# Side-chain swaps in a nanobody against an HTH cro/C1-type protein

An arginine on one of the target's helices was the most distinctive residue of the site, with acidic, aromatic and backbone groups of the nanobody's CDR3 loop gathered around it. The target was an HTH cro/C1-type domain-containing protein, and the sequence used may represent one domain of it.

Target sequence: MAMKNSIRVQRAIKNITQAELASLVNVSRQTINTMESGKYIPSTVLSLKIAAIFGVSVEQVFELEEGD

Starting nanobody: QVQLVESGGGLVQPGGSLRLSCAASGFTSYEFARTPLGWFRQAPGQGLEAVAAILGSGRRTYYADSVKGRFTISRDNSKNTLYLQMNSLRAEDTAVYYCAADNPSGGGSIEEDFYWGQGTLVTVSS

Co-folded model of the target and the binder:
Amino acid sequence: MAMKNSIRVQRAIKNITQAELASLVNVSRQTINTMESGKYIPSTVLSLKIAAIFGVSVEQVFELEEGD
Amino acid sequence: QVQLVESGGGLVQPGGSLRLSCAASGFTSYEFARTPLGWFRQAPGQGLEAVAAILGSGRRTYYADSVKGRFTISRDNSKNTLYLQMNSLRAEDTAVYYCAADNPSGGGSIEEDFYWGQGTLVTVSS
């Protein structure tokens, strides 16, 4: 079980698509998609960039799961 | 499969209160308890606005600035139900309110990223 995230919720709050988020943090849309599904764990740098786009702390976006 | 049904909307005077409910089906108890949930609204001629969200553990919430201090989101995992308590209602709160549940199989658009209810109309008018 990968680290839990609320990227879809945060994108909805900011009203942006996967493609728009990908552009803002300079990764592919597929990278955002695999991250949202839990198949890809972002680097610390990418995690911080994503949280900055949303204007929230990294802990509002990413949360450790039991067994991480 | 997953279905969300909102209730509790209606006509209310400014300053009044309403409590919206969202009954979820098609989730196991485990799935529901882990699913981020939210309320969105759409006023006539406006885009969809996130009103409140309650994230996985239930400890982290979000409120739009326009509703902070007046609205409270909560969930009852034993009943697979999400709530929105709306106090001190104002005319600008008039909208169709939608319950939303995070969809891990989403396709990257707001429409595909969530399971959506049909909406419940809240009208705040004197």

All structures and outcomes here were computed predictions, and none was checked by experiment. Numbering runs sequentially along each chain and follows no antibody scheme.

That arginine, target Arg8, shared its helix with Val9, Arg11, Ala12 and Ile13. Elsewhere, the binder's CDR1 reached target Glu65, and its CDR2 lay against target Glu59 and Gln60. Each candidate carried a swap chosen by a script and was compared with the incumbent, the best design up to that point.

## A53G

The A53G swap in CDR2 was inferior to the starting design by the score. Binder Ala53 had only grazed target Val9, yet with glycine the complex could not be modelled confidently. So faint a contact explained little, though the extra backbone freedom of glycine may have unsettled the loop.

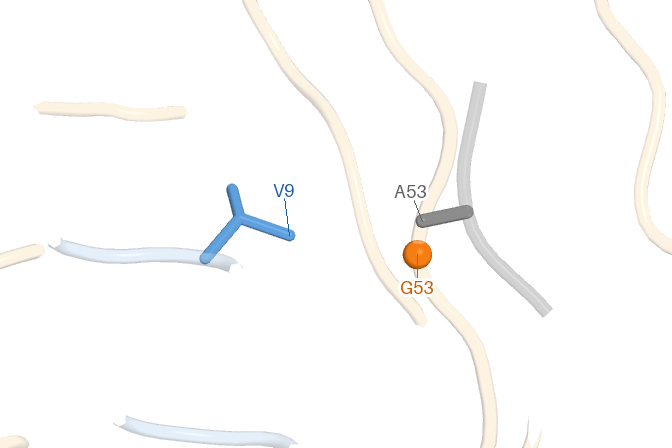
A53G is shown near target Val9, with the old side chain in gray, the new in orange and the target in blue. Dashes in these pictures mark polar contacts in a single prediction; some don't hold up in repeat predictions, and the text doesn't count them.

## D113W

D113W, in CDR3, was far inferior by the score. Binder Asp113 had rested against target Arg8 and formed a salt bridge with Arg11, despite the like charge of target Glu36 nearby. The tryptophan candidate had no reliable placement, plausibly because it both removed the charge pairing and added a bulky ring.

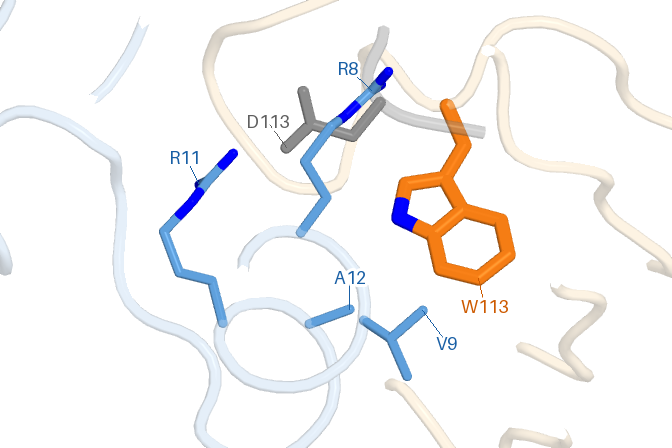
D113W is shown with target Arg8, Val9, Arg11 and Ala12.

## F114P

By the score, the CDR3 swap F114P was far inferior to the incumbent. The ring of binder Phe114 had covered target Arg8, Val9 and Ala12, and no trustworthy complex emerged with proline. Lost nonpolar packing was a likely cause, although proline could also have distorted the backbone.

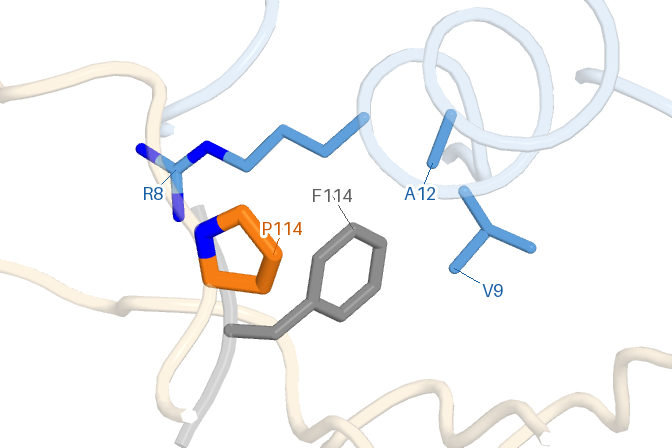
F114P appears beside target Arg8, Val9 and Ala12.

## G106N

The candidate carrying G106N in CDR3 was inferior by the score. Binder Gly106 had made only glancing contact with target Asn33, and the asparagine model was too uncertain for its contacts to be read. The loop may have preferred a very small, flexible residue here.

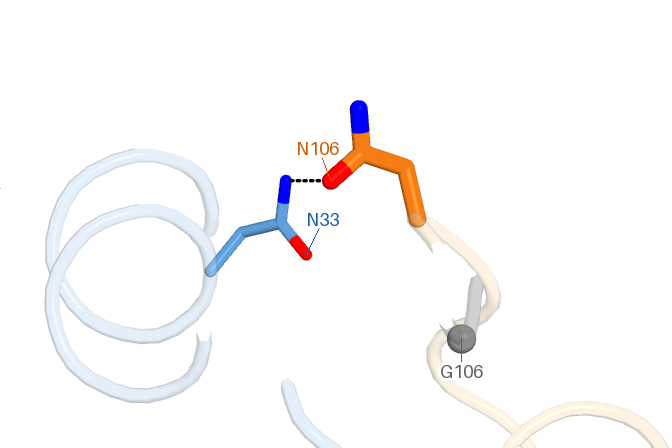
G106N is drawn with target Asn33.

## G56Y

G56Y, in CDR2, scored about level with the incumbent. Binder Gly56 had lacked a consistent partner, whereas tyrosine lay against target Lys4 and Glu63. The added contact brought no clear predicted benefit, and the starting design remained the incumbent.

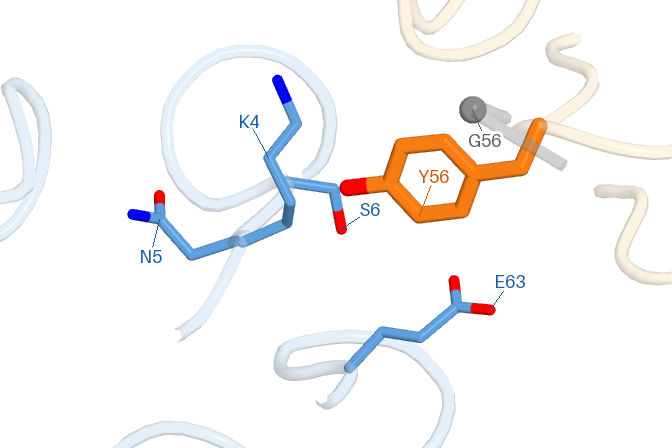
G56Y is shown among target Lys4, Asn5, Ser6 and Glu63.

## R60Y

R60Y, in CDR2, was superior by the score and became the incumbent. Binder Arg60 had leaned on target Glu59 and Gln60 and hydrogen-bonded to the Glu59 backbone. Tyrosine kept only the packing against Gln60, but nearby binder Tyr62 now settled against target Gln10 and hydrogen-bonded to both Gln10 and Gln60.

Meanwhile, binder Ala50 lost contact with target Ile13, and binder Gly108 lost its backbone hydrogen bond to target Arg11. The gain may therefore have come from a better fit of the surrounding CDR2 surface against the target's glutamines.

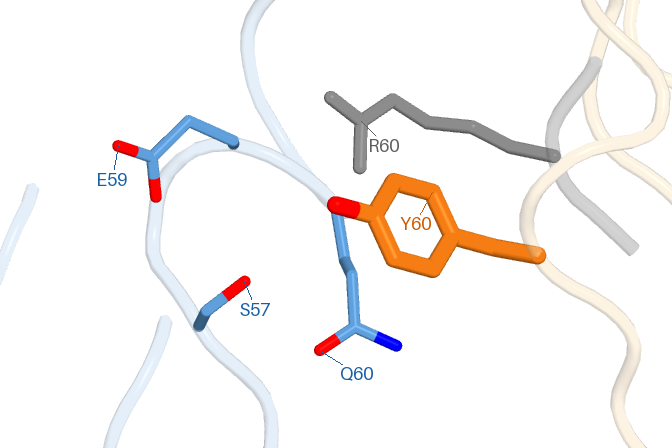
R60Y is shown with the target's Ser57, Glu59 and Gln60.

## A33S

Made on the Tyr60 incumbent, the CDR1 swap A33S left the score essentially unchanged and was not kept. Neither alanine nor serine held a steady contact, so the new hydroxyl had no evident partner on the target. Binder Tyr60 picked up packing against target Glu59 without a clear benefit.

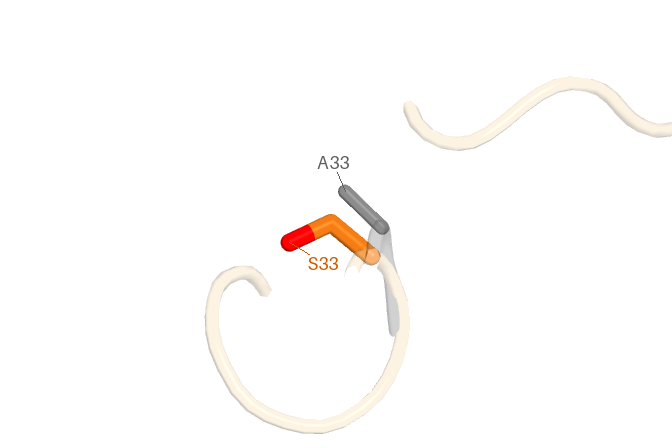
A33S is shown with no target residue close enough to be drawn.

## G106N with Tyr60 in place

G106N, now combined with Tyr60, was inferior by the score. This time the contacts could be read: binder Asn106 brushed target Arg8 as well as Asn33, but its amide gained no hydrogen bond. These light contacts did not explain the decline, though the same result in both backgrounds suggested that glycine suited the loop's shape better.

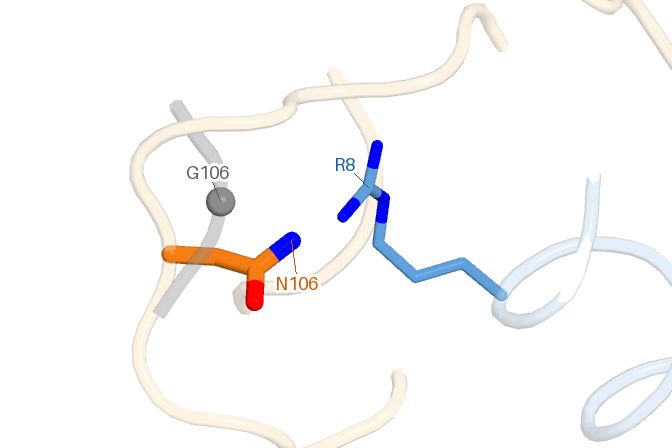
G106N appears near target Arg8.

## D113E

Lengthening a CDR3 acid with D113E gave a candidate that was inferior by the score. Glutamate kept the packing against target Arg8, the salt bridge to Arg11 and the unfavorable closeness to Glu36. In CDR1, binder Pro36 gained contact with target Ser6, while binder Arg34 came away from target Lys4.

The local contacts offered no explanation. Taken with D113W, the result suggested that this position needed the short reach of aspartate, and that keeping the charge was not enough.

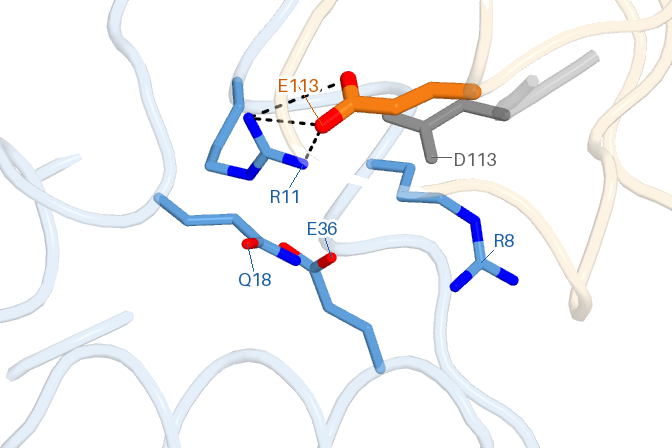
D113E is drawn with target Arg8, Arg11, Gln18 and Glu36.

## D102Y

The D102Y swap in CDR3 proved far inferior by the score. Binder Asp102 had formed a salt bridge with target Arg8, and with tyrosine the nanobody could not be placed with confidence. A large neutral ring was probably a poor substitute for a compact carboxylate beside that positive charge.

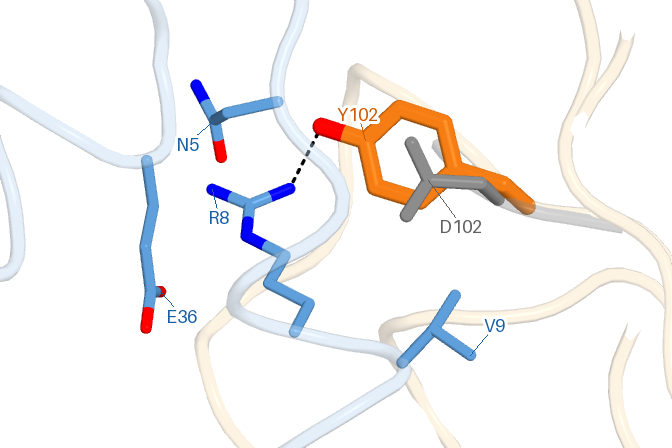
D102Y is shown among target Asn5, Arg8, Val9 and Glu36.

## P104A

P104A, in CDR3, was comparable to the incumbent by the score. Binder Pro104 had skimmed target Arg8, Glu36 and Ser37, and alanine still skimmed Arg8 and Ser37. Binder Ala50 and Tyr60 gained packing against target Ile13 and Glu59, respectively, while binder Arg34 lost it against target Lys4. The proline ring appeared dispensable.

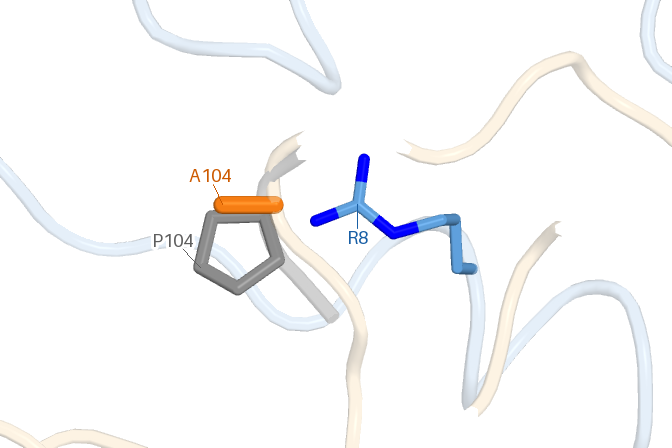
P104A is shown beside target Arg8.

## P104V

At the same position, P104V also scored on a par with the incumbent. Valine made the same marginal contacts as alanine, and binder Pro36 gained packing against target Ser6. Proline, alanine and valine seemed interchangeable at this lightly engaged position, and neither swap was carried forward.

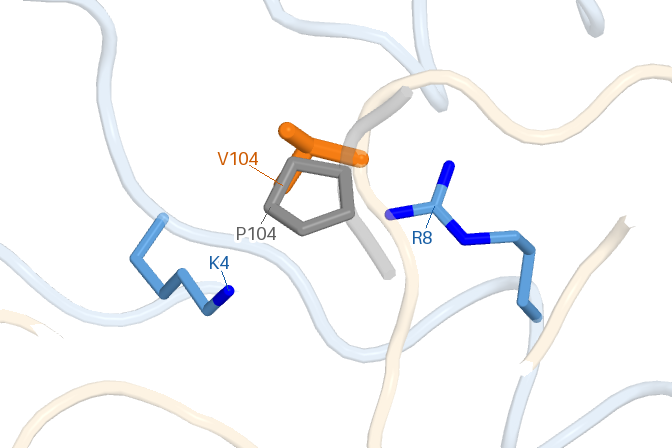
P104V appears with target Lys4 and Arg8.

## S57R

The CDR2 swap S57R was far superior by the score and joined R60Y in the incumbent. Binder Ser57 had made no lasting contact, but arginine reached target Glu63 and formed a salt bridge. Binder Arg59 now paired with Glu63 too.

Binder Ala50 regained target Ile13, and binder Tyr60 settled against target Glu59. In exchange, binder Arg34 lost its packing against target Lys4, and binder Tyr62 let go of target Gln10. The likeliest reading was that a long, positive side chain engaged an acidic loop that serine had left unused.

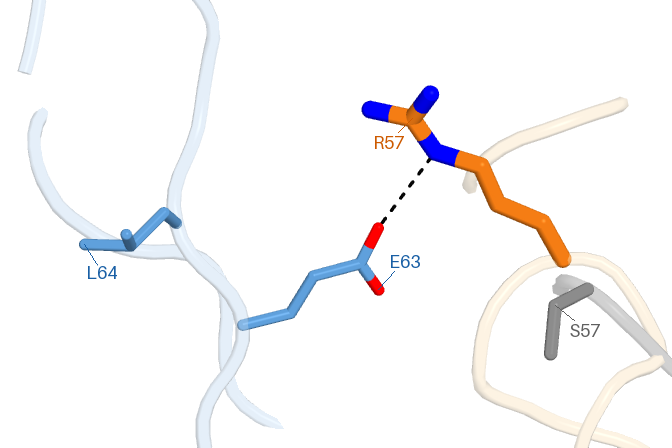
S57R is drawn with target Glu63 and Leu64.

## I110E

On the new incumbent, I110E in CDR3 was inferior by the score. In this background binder Ile110 only brushed target Ala12, and glutamate did the same, so the contacts did not account for the difference. Placing an unpaired charge beside a nonpolar methyl group may have been costly.

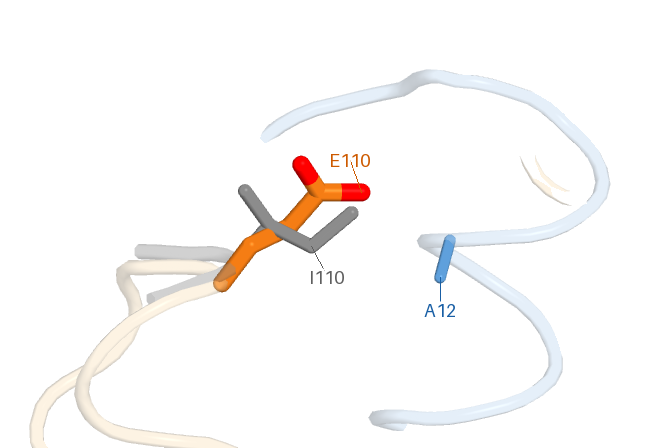
I110E is shown next to target Ala12.

## P36D

By the score, P36D in CDR1 was superior, and it was carried forward with S57R and R60Y. Binder Pro36 had lain against target Lys4, Ser6 and Val9. Aspartate retained the Val9 contact while forming a salt bridge with Lys4 and a hydrogen bond with Ser6. Binder Asp102 also gained packing against target Val9.

The carboxylate probably helped by giving an amine and a hydroxyl, both already within reach, the polar partner that a proline ring could not supply.

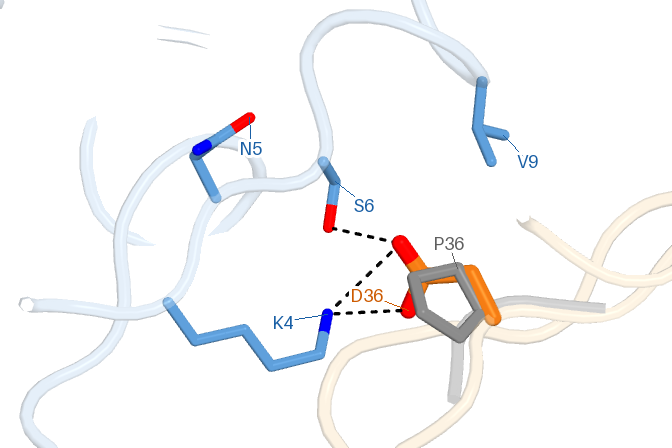
P36D appears among target Lys4, Asn5, Ser6 and Val9.

## F114S

The candidate with F114S in CDR3 was far inferior by the score. Serine maintained none of the contacts that binder Phe114 had made with target Arg8, Val9 and Ala12. Because serine lacks proline's backbone restriction, the missing aromatic ring was the simplest explanation for both swaps at this position.

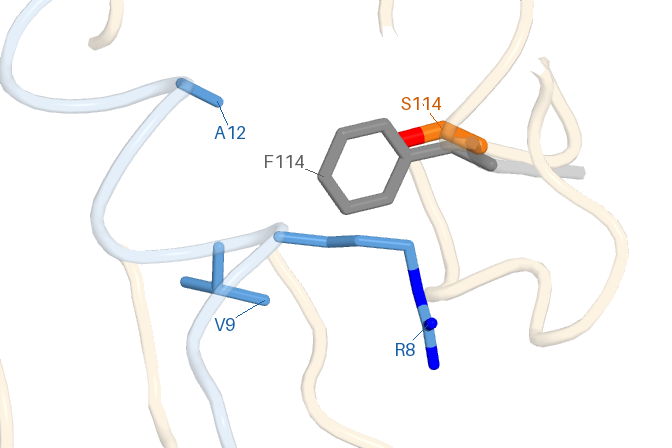
F114S is drawn beside target Arg8, Val9 and Ala12.

## R34K

R34K, in CDR1, made little difference to the score, and the incumbent kept its arginine. Lysine preserved the salt bridge to target Glu65, although binder Arg57 lost a bridge that it had by then formed with the same glutamate. Either positive side chain appeared adequate at position 34.

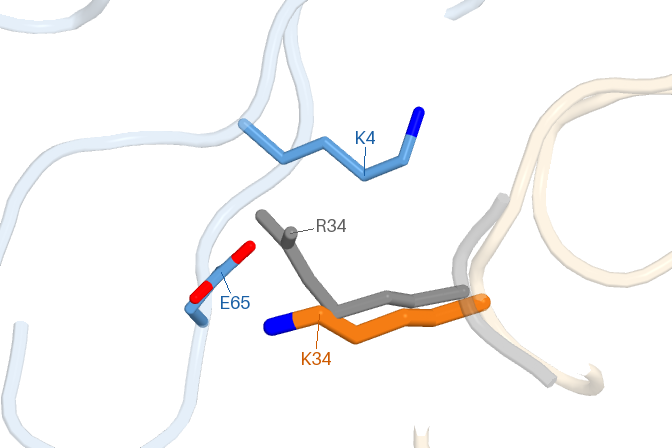
R34K is shown with target Lys4 and Glu65.

## G108R

The CDR3 swap G108R roughly tied with the incumbent by the score and was not retained. Binder Gly108 had grazed target Arg11 and Gln18, whereas arginine found no stable partner. Binder Gly107 gained a backbone hydrogen bond to target Gln18, and binder Asp102 lost its packing against target Val9. Unlike the arginine at position 57, this one paired with no target acid, which may be why it added nothing.

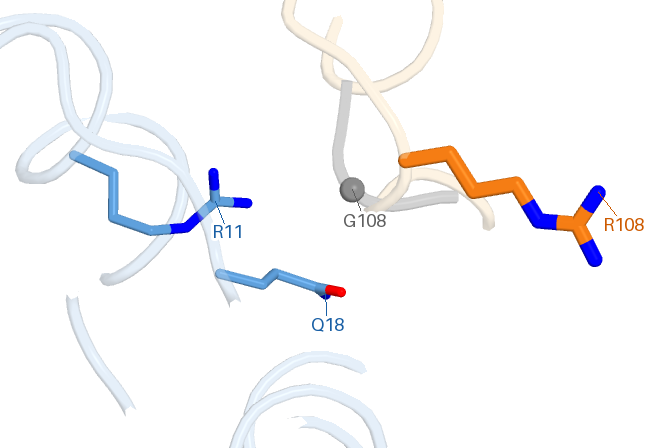
G108R appears near target Arg11 and Gln18.

## Y60W

Y60W, in CDR2, was about equal to the incumbent by the score, so tyrosine stayed. Tryptophan kept the packing against target Glu59 and Gln60 and added a hydrogen bond to the Glu59 backbone. The original arginine had also bonded to that backbone, which suggested that an aromatic face mattered more here than the hydrogen bond.

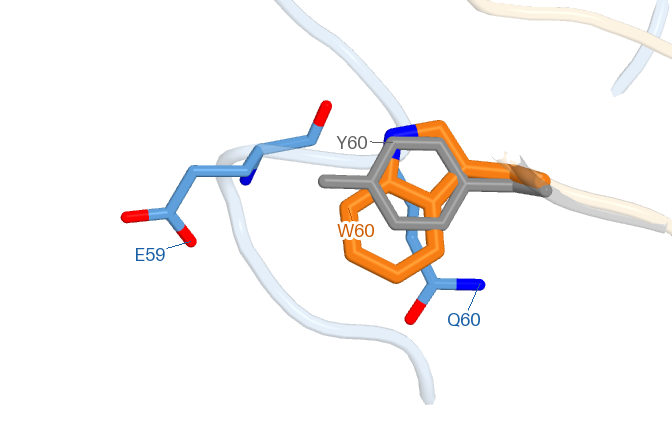
Y60W is drawn with target Glu59 and Gln60.

## The design with P36D, S57R and R60Y

The best design overall carried P36D, S57R and R60Y. It was far superior to the starting nanobody by the score, and its interface was predicted with confidence.

Final nanobody: QVQLVESGGGLVQPGGSLRLSCAASGFTSYEFARTDLGWFRQAPGQGLEAVAAILGRGRYTYYADSVKGRFTISRDNSKNTLYLQMNSLRAEDTAVYYCAADNPSGGGSIEEDFYWGQGTLVTVSS

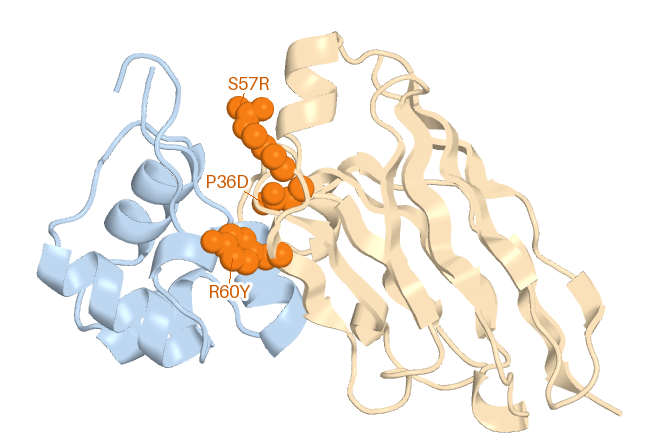
The whole final complex is shown with the target in pale blue, the binder in pale orange and the side chains that differ from the start as orange spheres.

## What the target wanted from a binder

At the core, the predictions favored short acids and an aromatic ring against the target's arginine-bearing helix. Binder Asp102 paired with target Arg8, binder Asp113 paired with target Arg11, and binder Phe114 covered target Arg8, Val9 and Ala12. Binder Phe40, Ala50, Tyr62 and Ile110 extended the packing over target Ala12 and Ile13, though of these only Ile110 was varied.

Around that core, the predictions favored charges matched to the target's loops: aspartate at binder position 36 for target Lys4 and Ser6, arginine at 57 alongside Arg59 for target Glu63, and arginine or lysine at 34 for target Glu65. Tyrosine or tryptophan at binder position 60 suited the surface of target Glu59 and Gln60.

The changes to avoid in the binder, according to the predictions, were removing the Phe114 ring, putting bulky aromatics at 102 or 113, lengthening Asp113, placing glutamate at 110, and making the A53G or G106N swap. The swaps tried at 33, 56, 104 and 108 were tolerated but gained nothing. Predicted binding improved when the CDR3 core was left intact and CDR1 and CDR2 were better matched to the target groups within their reach.